# Mutating a minibinder against a MerR family regulator

The target is a MerR family transcriptional regulator from Actinomycetes, possibly a single domain of it: MRIGELAARTGVSVRSLRYYEEQQLLAPVRSGSGQRHYPESAVARVRYIQELYSAGLGSKAVLEIMPCVLAGQADPALLEKLIAQRDRIADQVAELTATRDRLDMIIETTRKYTGTGEVCRNPLNTPGHPHESCFPPKEPDTAARMA

The starting binder has 81 residues: GPGRRRISRAELKRIYREVYPNMPDDFPALYALIREDYPAILSGEGVSEEELEALRRAFPPLANPNMFRLFIRAIRAAAAA

Computed backbone of the complex, before any changes:
Amino acid sequence: MRIGELAARTGVSVRSLRYYEEQQLLAPVRSGSGQRHYPESAVARVRYIQELYSAGLGSKAVLEIMPCVLAGQADPALLEKLIAQRDRIADQVAELTATRDRLDMIIETTRKYTGTGEVCRNPLNTPGHPHESCFPPKEPDTAARMA
Amino acid sequence: GPGRRRISRAELKRIYREVYPNMPDDFPALYALIREDYPAILSGEGVSEEELEALRRAFPPLANPNMFRLFIRAIRAAAAA
């Protein structure tokens, strides 16, 4: 197939496919007429490369991974880079999860006082009132527990 | 424009290295693309979400949408400083 058809079948732009070629991740073959063509296996190859980029890997790392599958071996430096990237993603997931959980607590409190006629008393509308009465309780200080 | 400054190549490289630490070798091609086809990104002004998505899709190392969002946010913060 020609580069335009490969782009359409993979959802990857022609510009991106040319960048794959510049990075030695993709190579065309010449047809009997001398035109640049891509085998049917190129569709799967492009999709695999796209997945690796989506995981936050750069072109050099993608290039290192491609032959490791064929050889059945990988060096420890590559494994260490992949683990470090996984750990960064895990930190981002934990941060987003904590944000979601805080919003869920606010939603639960808001639902309790929506359309019921009940009034949530709090420090903003009742001076001197503890703020915990309308909102999720503050988490205990871990350092204080160790004393 | 007033209250905004253009991000230098060195500043963009520093932001890029922070957001994309595993892709140092892809930066020169990204800078060339931004300078030639998406120069408004360097000032953080007047760039539509459609144009940002077009950049993300044009350069394979930017494929992760969460990392890309962090990258653009950091550029905008630096331009507003």
């Amino acid at each position: 197939m020609r580069i335009g058809e490969l782009a359409a079948r993979t959802g990857v732009s022609v510009r991106s496919l040319r960048y794959y070629e510049e990075q030695q991740l993709l190579a065309p073959v010449r047809s009997g007429s001398g035109q640049r063509h891509y085998p049917e296996s190129a569709v799967a190859r492009v999709r695999y490369i796209q997945e690796l980029y989506s995981a936050g890997l750069g072109s050099k790392a993608v290039l290192e991974i491609m032959p490791c599958v064929l050889a059945g071996q990988a060096d420890p430096a590559l494994l260490e880079k992949l683990i470090a990237q996984r750990d960064r993603i895990a930190d981002q997931v934990a941060e987003l999860t904590a944000t979601r959980d805080r919003l869920d607590m606010i939603i639960e409190t808001t639902r309790k006082y929506t359309g019921t006629g009940e009034v949530c008393r709090n420090p903003l509308n009742t001076p001197g009132h503890p703020h915990e009465s309308c909102f999720p309780p503050k988490e205990p200080d871990t350092a204080a527990r160790m004393a | 424009g007033p209250g905004r400054r253009r991000i230098s190549r060195a500043e963009l490289k520093r932001i890029y290295r922070e957001v994309y630490p595993n892709m140092p070798d892809d930066f020169p091609a990204l800078y060339a693309l931004i300078r030639e086809d998406y120069p408004a990104i360097l000032s953080g002004e007047g760039v539509s979400e459609e144009e940002l998505e077009a950049l993300r899709r044009a350069f394979p190392p930017l494929a992760n949408p969460n990392m890309f969002r962090l990258f653009i946010r950091a550029i905008r913060a630096a331009a507003a400083a």

The site is a mostly helical surface. Binder residues 59 to 64 form a loop that lies against target Tyr19, Tyr20 and Tyr53. Another binder loop, around residue 22, meets target residues 56 to 58, Gln85 and Arg88, while the binder's second helix reaches target Arg15, Tyr19 and Ser59.

All structures and binding effects here are computed, with no experimental measurement behind them. Each candidate is made from the incumbent, the best design so far, and compared with it.

## Asparagine 22 to glycine

What happens when this loop residue loses its side chain? Predicted affinity stays about the same, and the starting design remains the incumbent. Asn22 hydrogen bonds to target Gln85 and Arg88, whereas glycine makes no lasting contact. Those exchanges between polar groups appear to add little, perhaps because water can serve as well.

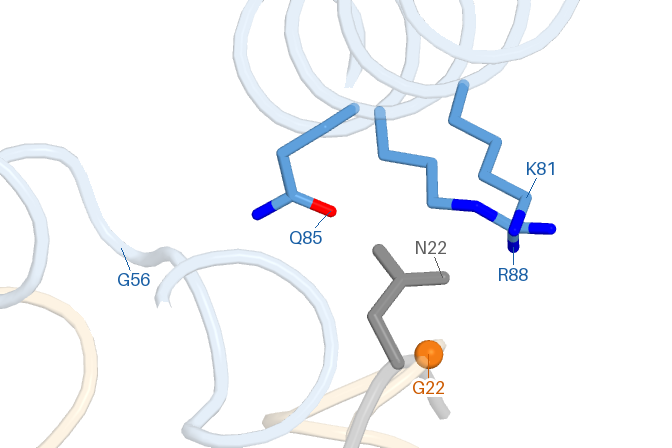
Asparagine 22 to glycine near target Gln85 and Arg88, with the old side chain gray, the new one orange and target residues blue. Each close-up shows one of several predicted models, with close polar atoms joined by dashes; the description keeps to bonds found in a majority of the models.

## Methionine 23 to threonine, arginine 35 to glutamate

How does a shorter loop residue fare alongside a charge reversal in the second helix? Predicted affinity decreases, so neither is kept. Met23 rests against target Gly56, Leu57 and Gly58, while Arg35 has no regular partner on the target. The candidate yields no reliable pose, and the pairing hides which mutation is responsible.

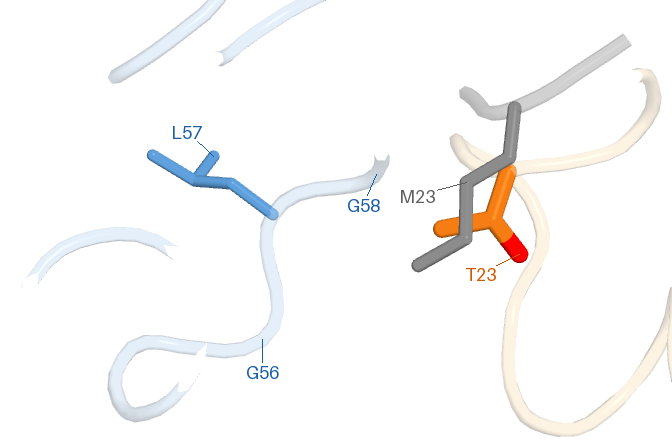
Methionine 23 to threonine beside target Gly56, Leu57 and Gly58.

## Alanine 63 to asparagine, asparagine 64 to tyrosine

What comes of enlarging two neighboring loop residues? Predicted affinity decreases sharply, and both mutations are dropped. In the incumbent, Ala63 sits against target Tyr53 and Asn64 hydrogen bonds to the backbone of target Ser54. The candidate cannot be placed with confidence; larger side chains may crowd this close approach.

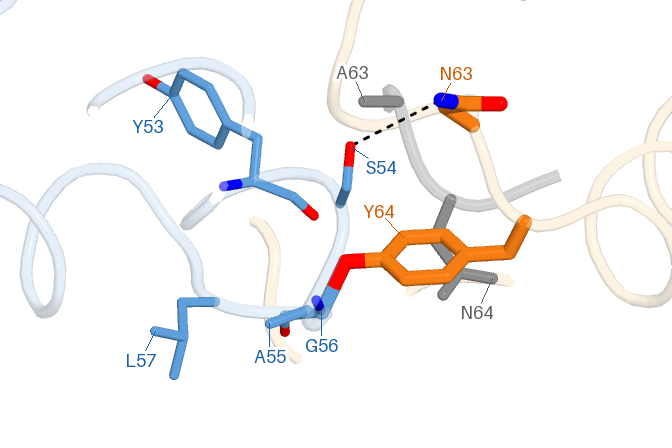
Alanine 63 to asparagine and asparagine 64 to tyrosine near target Tyr53 and Ser54.

## Asparagine 22 to glycine, methionine 23 to threonine

How do these loop mutations behave together? Predicted affinity is essentially unchanged, and the incumbent stays. Gly22 replaces asparagine's side-chain bonds with backbone hydrogen bonds to target Gly58 and Gln85. Thr23 keeps only Gly58 among methionine's partners, while binder Met67 gains target Ile89. The gains and losses seem to cancel.

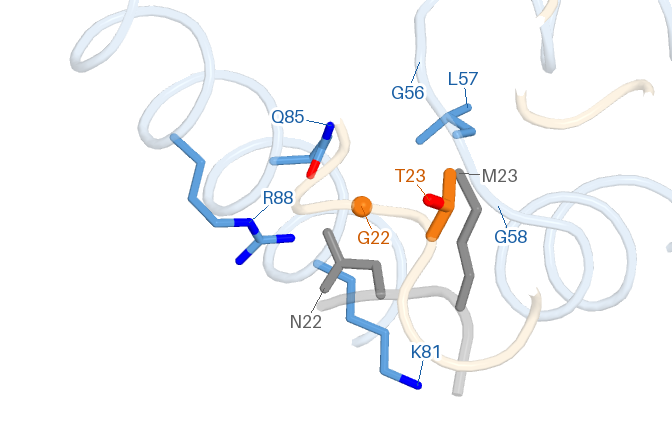
Asparagine 22 to glycine and methionine 23 to threonine near target Gly58, Gln85 and Arg88.

## Phenylalanine 59 to histidine

What follows from exchanging one ring for another in this loop? A large decrease in predicted affinity rules the candidate out. Phe59 lies against target Tyr19, and with histidine no dependable pose emerges. The smaller, more polar ring is probably a poorer partner for tyrosine's hydrophobic surface.

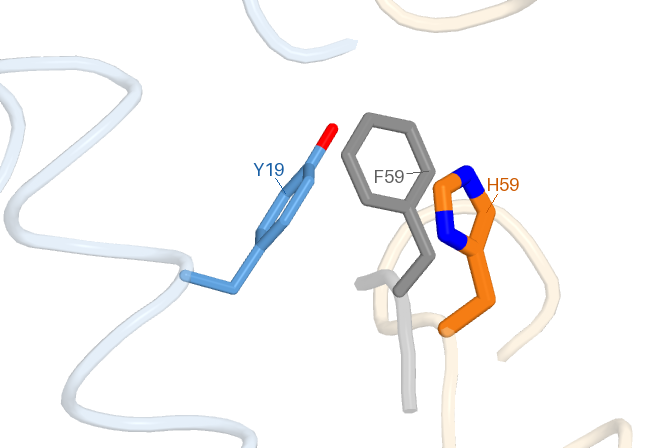
Phenylalanine 59 to histidine beside target Tyr19.

## Phenylalanine 59 to leucine, proline 61 to isoleucine

How do branched hydrophobic residues fare in the same loop? Predicted affinity decreases, and neither is retained. Phe59 contacts target Tyr19, and Pro61 touches both Tyr19 and Tyr53. The new pose is uncertain, but hydrophobicity alone seems insufficient: the aromatic ring, proline's rigidity or both may matter.

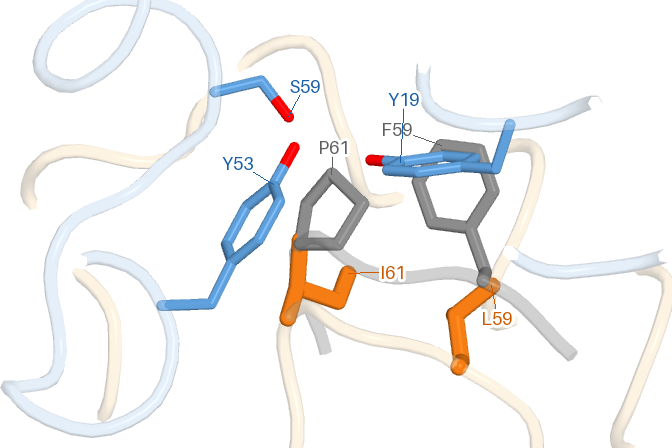
Phenylalanine 59 to leucine and proline 61 to isoleucine near target Tyr19 and Tyr53.

## Methionine 23 to isoleucine, alanine 58 to tyrosine

What does a branched loop residue do alongside an aromatic one in the fourth helix? Predicted affinity decreases, leaving the incumbent in place. Flexible Met23 lies along target residues 56 to 58, and Ala58 only grazes target Arg15 and Ser16. Either replacement could fit awkwardly, but no trustworthy pose shows which.

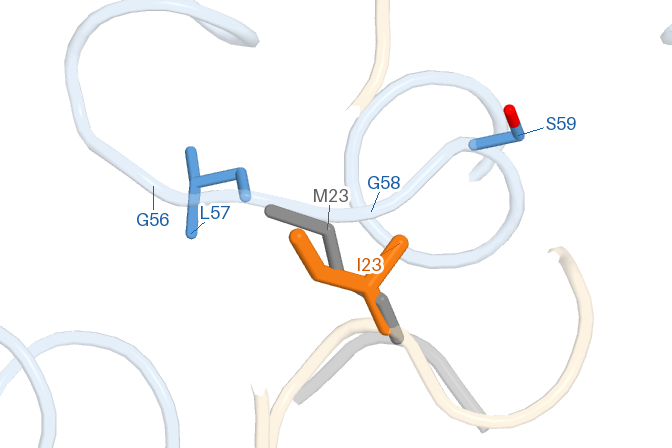
Methionine 23 to isoleucine, laid onto the earlier pose, beside target Gly56, Leu57 and Gly58.

## Methionine 23 to threonine

What is this mutation's effect by itself? Predicted affinity decreases, so methionine stays, and the candidate has no reliable pose. Threonine is shorter and more polar, and in this background the binder may depend on methionine's reach across target Gly56, Leu57 and Gly58.

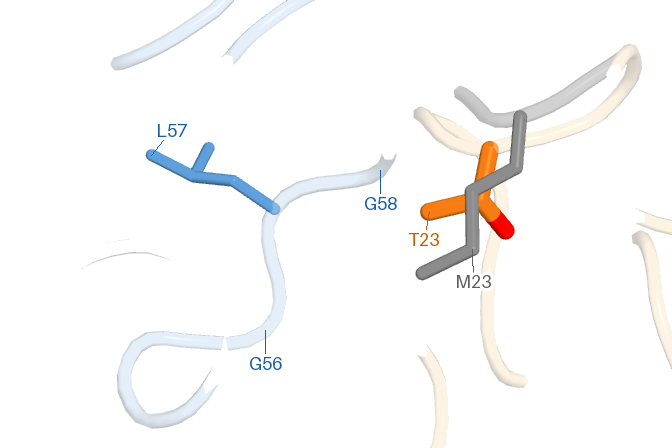
Methionine 23 to threonine next to target Gly56, Leu57 and Gly58.

## Alanine 29 to valine

How does the second helix respond to a little more bulk? Predicted affinity holds about level, and alanine is retained. Valine keeps alanine's contact with target Tyr19 and adds Arg15, but the pose shifts. Binder Asp26 trades its hydrogen bond to Tyr19 for packing, and Met23 leaves target Gly56 and Leu57 for Tyr53, an apparently even exchange.

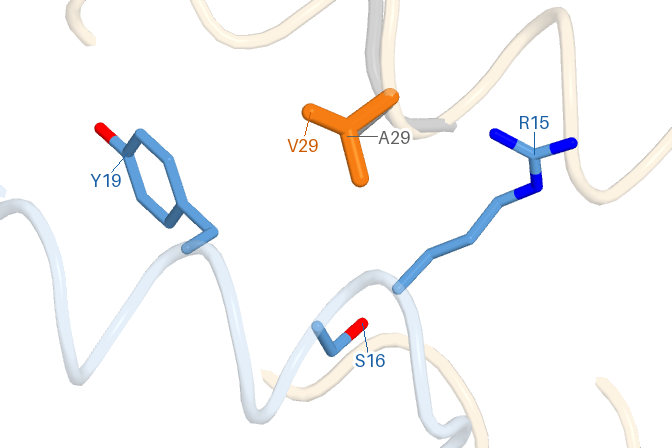
Alanine 29 to valine near target Arg15 and Tyr19, with the old binder laid onto the new pose.

## Alanine 58 to aspartate, leucine 70 to arginine

What happens when the fourth and fifth helices each receive a charge? Predicted affinity increases greatly, and this candidate becomes the incumbent. Where alanine hardly reached the target, negative Asp58 lies against positive target Arg15 and forms a salt bridge. Arg70 just brushes target Gln92, whereas leucine had no consistent contact.

Binder Leu33 also meets Arg15, and the backbone of binder Arg57 bonds to target Ser13, although Met23 loses target Leu57. The salt bridge is a plausible cause of the gain, but the two mutations are not separated here.

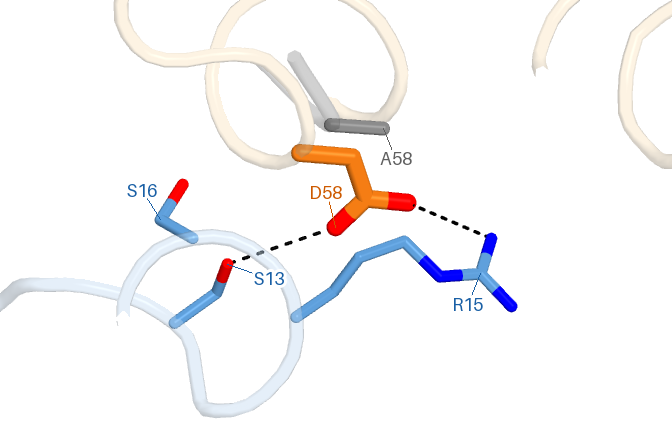
Alanine 58 to aspartate near target Ser13, Arg15 and Ser16.

## Asparagine 22 to serine, aspartate 58 to histidine

How does this pair of polar replacements compare? Predicted affinity decreases steeply, and both are discarded. His58 loses the salt bridge and only skims target Ser13, Arg15 and Ser16. Ser22 bonds to the backbone of target Gly56 in place of asparagine's links to Gly58, Gln85 and Arg88. The missing negative charge is a likely contributor, though serine may share the blame.

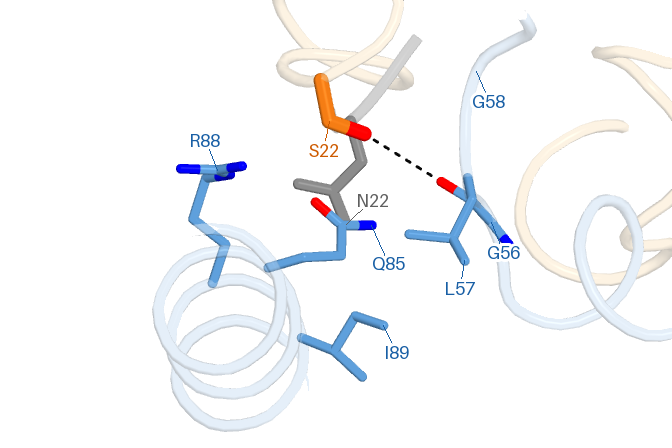
Asparagine 22 to serine near target Gly56, Gly58, Gln85 and Arg88.

## Proline 60 to valine, methionine 67 to asparagine

What comes of changing the loop and the fifth helix together? Predicted affinity decreases by a wide margin, so the incumbent stands. Pro60 nestles among target Ser16, Tyr19, Tyr20 and Tyr53, and Met67 covers target Gly56. No convincing pose remains. Valine may loosen the loop, while asparagine removes a nonpolar surface.

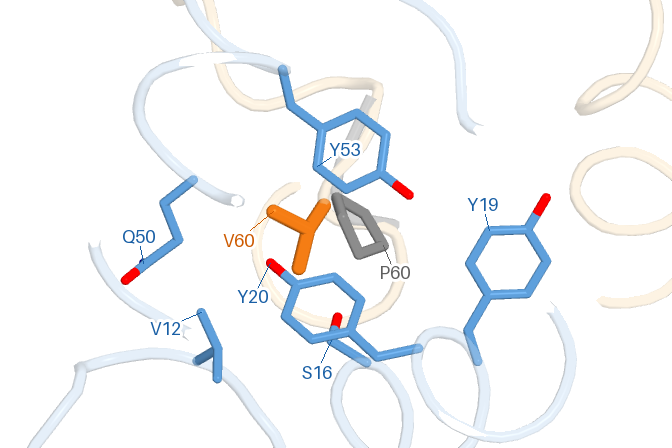
Proline 60 to valine among target Ser16, Tyr19, Tyr20 and Tyr53.

## Asparagine 22 to aspartate, aspartate 58 to glutamate

What results from acidic side chains at both positions? Predicted affinity barely moves, and neither mutation is adopted. Glu58 preserves the salt bridge to target Arg15, suggesting some tolerance for length. Asp22 forms another with target Arg88 but gives up asparagine's bonds to Gly58 and Gln85. An extra charge pair need not bring a net gain.

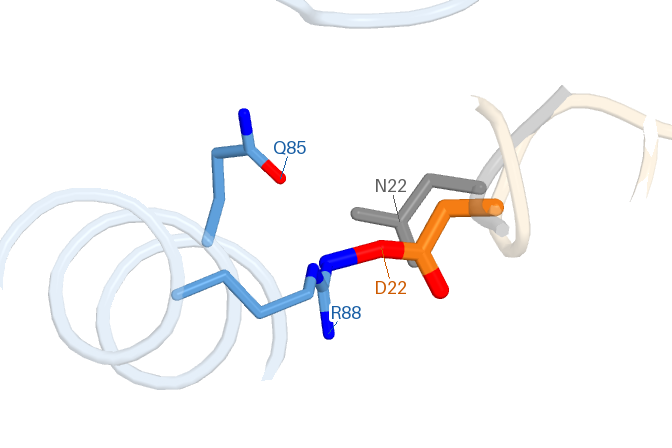
Asparagine 22 to aspartate near target Gln85 and Arg88, with the old binder laid onto the new pose.

## Arginine 57 to histidine, proline 61 to tryptophan

How do aromatic rings fare in the fourth helix and the following loop? The decrease in predicted affinity is large, and the candidate is set aside. Arg57 bonds to target Ser13 and Ser16 through its backbone, which histidine could in principle preserve. Tryptophan may be too bulky for Pro61's place against target Tyr19 and Tyr53, but the unresolved pose leaves this open.

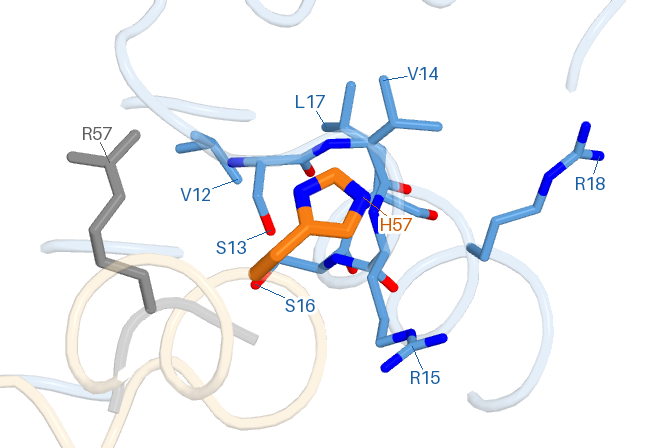
Arginine 57 to histidine, laid onto the earlier pose, near target Ser13, Arg15 and Ser16.

## Methionine 23 to threonine

What does this mutation do with Asp58 and Arg70 present? Predicted affinity increases, making this the new incumbent. Methionine here touches target Gly56 and Gly58, and threonine keeps only Gly58, so the contacts do not explain the gain. The same mutation hurts the starting design; firmer anchoring elsewhere may make methionine's reach unnecessary.

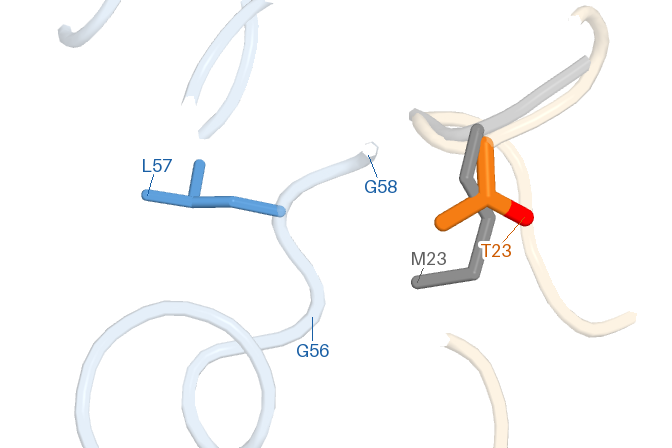
Methionine 23 to threonine alongside target Gly56, Leu57 and Gly58.

## Asparagine 22 to glycine, proline 24 to glutamate

What follows from changing both neighbors of Thr23? Predicted affinity increases, and both mutations join the incumbent. Gly22 gives up asparagine's bonds to target Gly58, Gln85 and Arg88, while position 24, in the second helix, makes no steady contact before or after. Binder Pro21 loses target Ile89 but gains a backbone hydrogen bond to Gln85, and Met67 regains target Gly56. A more flexible backbone may settle better, though neither mutation can be credited alone.

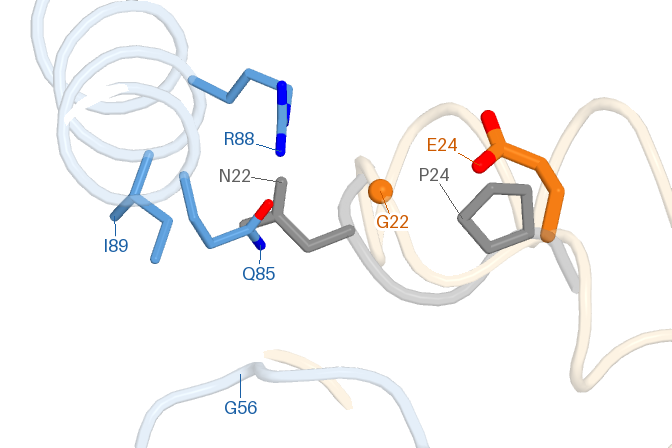
Asparagine 22 to glycine and proline 24 to glutamate near target Gly56, Gln85, Arg88 and Ile89.

## Aspartate 58 to lysine

What does reversing this charge do? Predicted affinity decreases, so aspartate stays. In this incumbent, Asp58 hydrogen bonds to target Ser13 and rests against Arg15. Lysine still touches Arg15 and bonds to target Ser16 through its backbone, but the Ser13 bond goes, as does binder Met67's contact with target Ile89. A positive charge probably sits poorly beside arginine.

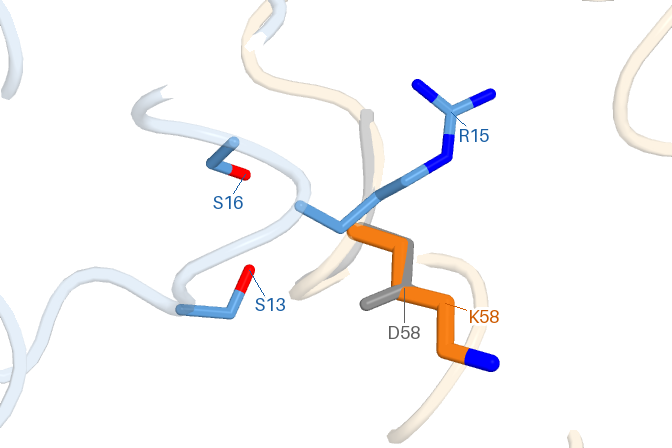
Aspartate 58 to lysine near target Ser13, Arg15 and Ser16.

## Proline 60 to asparagine, asparagine 64 to histidine

How do these polar replacements fare in the loop? Predicted affinity decreases greatly, and neither is carried forward. Asn60 hydrogen bonds to target Ser16 and Tyr20 but loses proline's packing against Tyr19. His64 scarcely reaches target Ser54, whose backbone asparagine bonded, and binder Ala63 loses target Tyr53. The new bonds seem not to repay the disturbed fit.

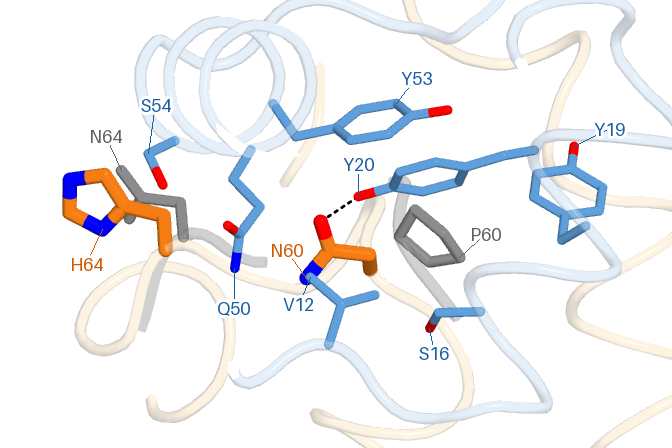
Proline 60 to asparagine and asparagine 64 to histidine near target Tyr19, Tyr20, Tyr53 and Ser54.

## The resulting design

The best design overall carries Gly22, Thr23, Glu24, Asp58 and Arg70, the last now hydrogen bonded to target Gln92. Its interface is modelled with confidence, and its predicted affinity is far above that of the start.

Its sequence is: GPGRRRISRAELKRIYREVYPGTEDDFPALYALIREDYPAILSGEGVSEEELEALRRDFPPLANPNMFRRFIRAIRAAAAA

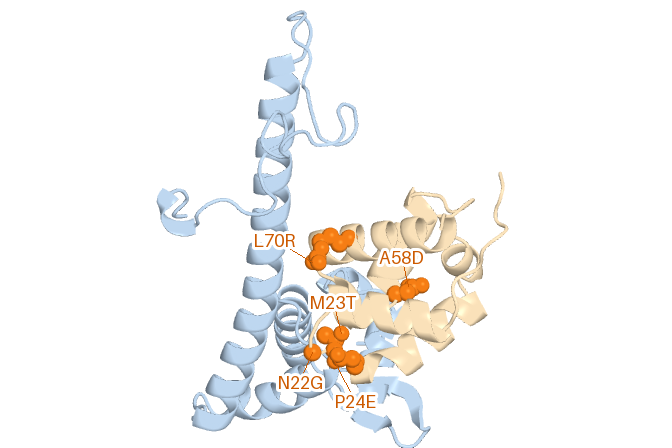
The whole final complex, with the target pale blue, the binder pale orange and side chains that differ from the start as orange spheres.

## What this target wants from a binder

The predictions favor a closely fitted loop against target Tyr19, Tyr20 and Tyr53: aromatic Phe59, rigid Pro60 and Pro61, and small Ala63, with Asn64 bonding to the backbone of target Ser54. Every candidate that alters these positions loses predicted affinity, although only Phe59 is changed alone.

Near target Arg15 and Ser13, they favor an acidic residue at binder position 58, alongside the salt bridge from binder Asp37. Binder Asp26 bonds to target Tyr19 and Ser59, but its importance is untested. Hydrophobic Met67 covers target Gly56 and Ile89, and Arg70 offers Gln92 a long polar partner.

Binder positions 22 and 23 are more adaptable, with small residues favored once Asp58 and Arg70 are present, so mutations here need judging in context. The predictions argue against a positive charge at binder position 58, and against added bulk or polarity in the loop facing the target's tyrosines.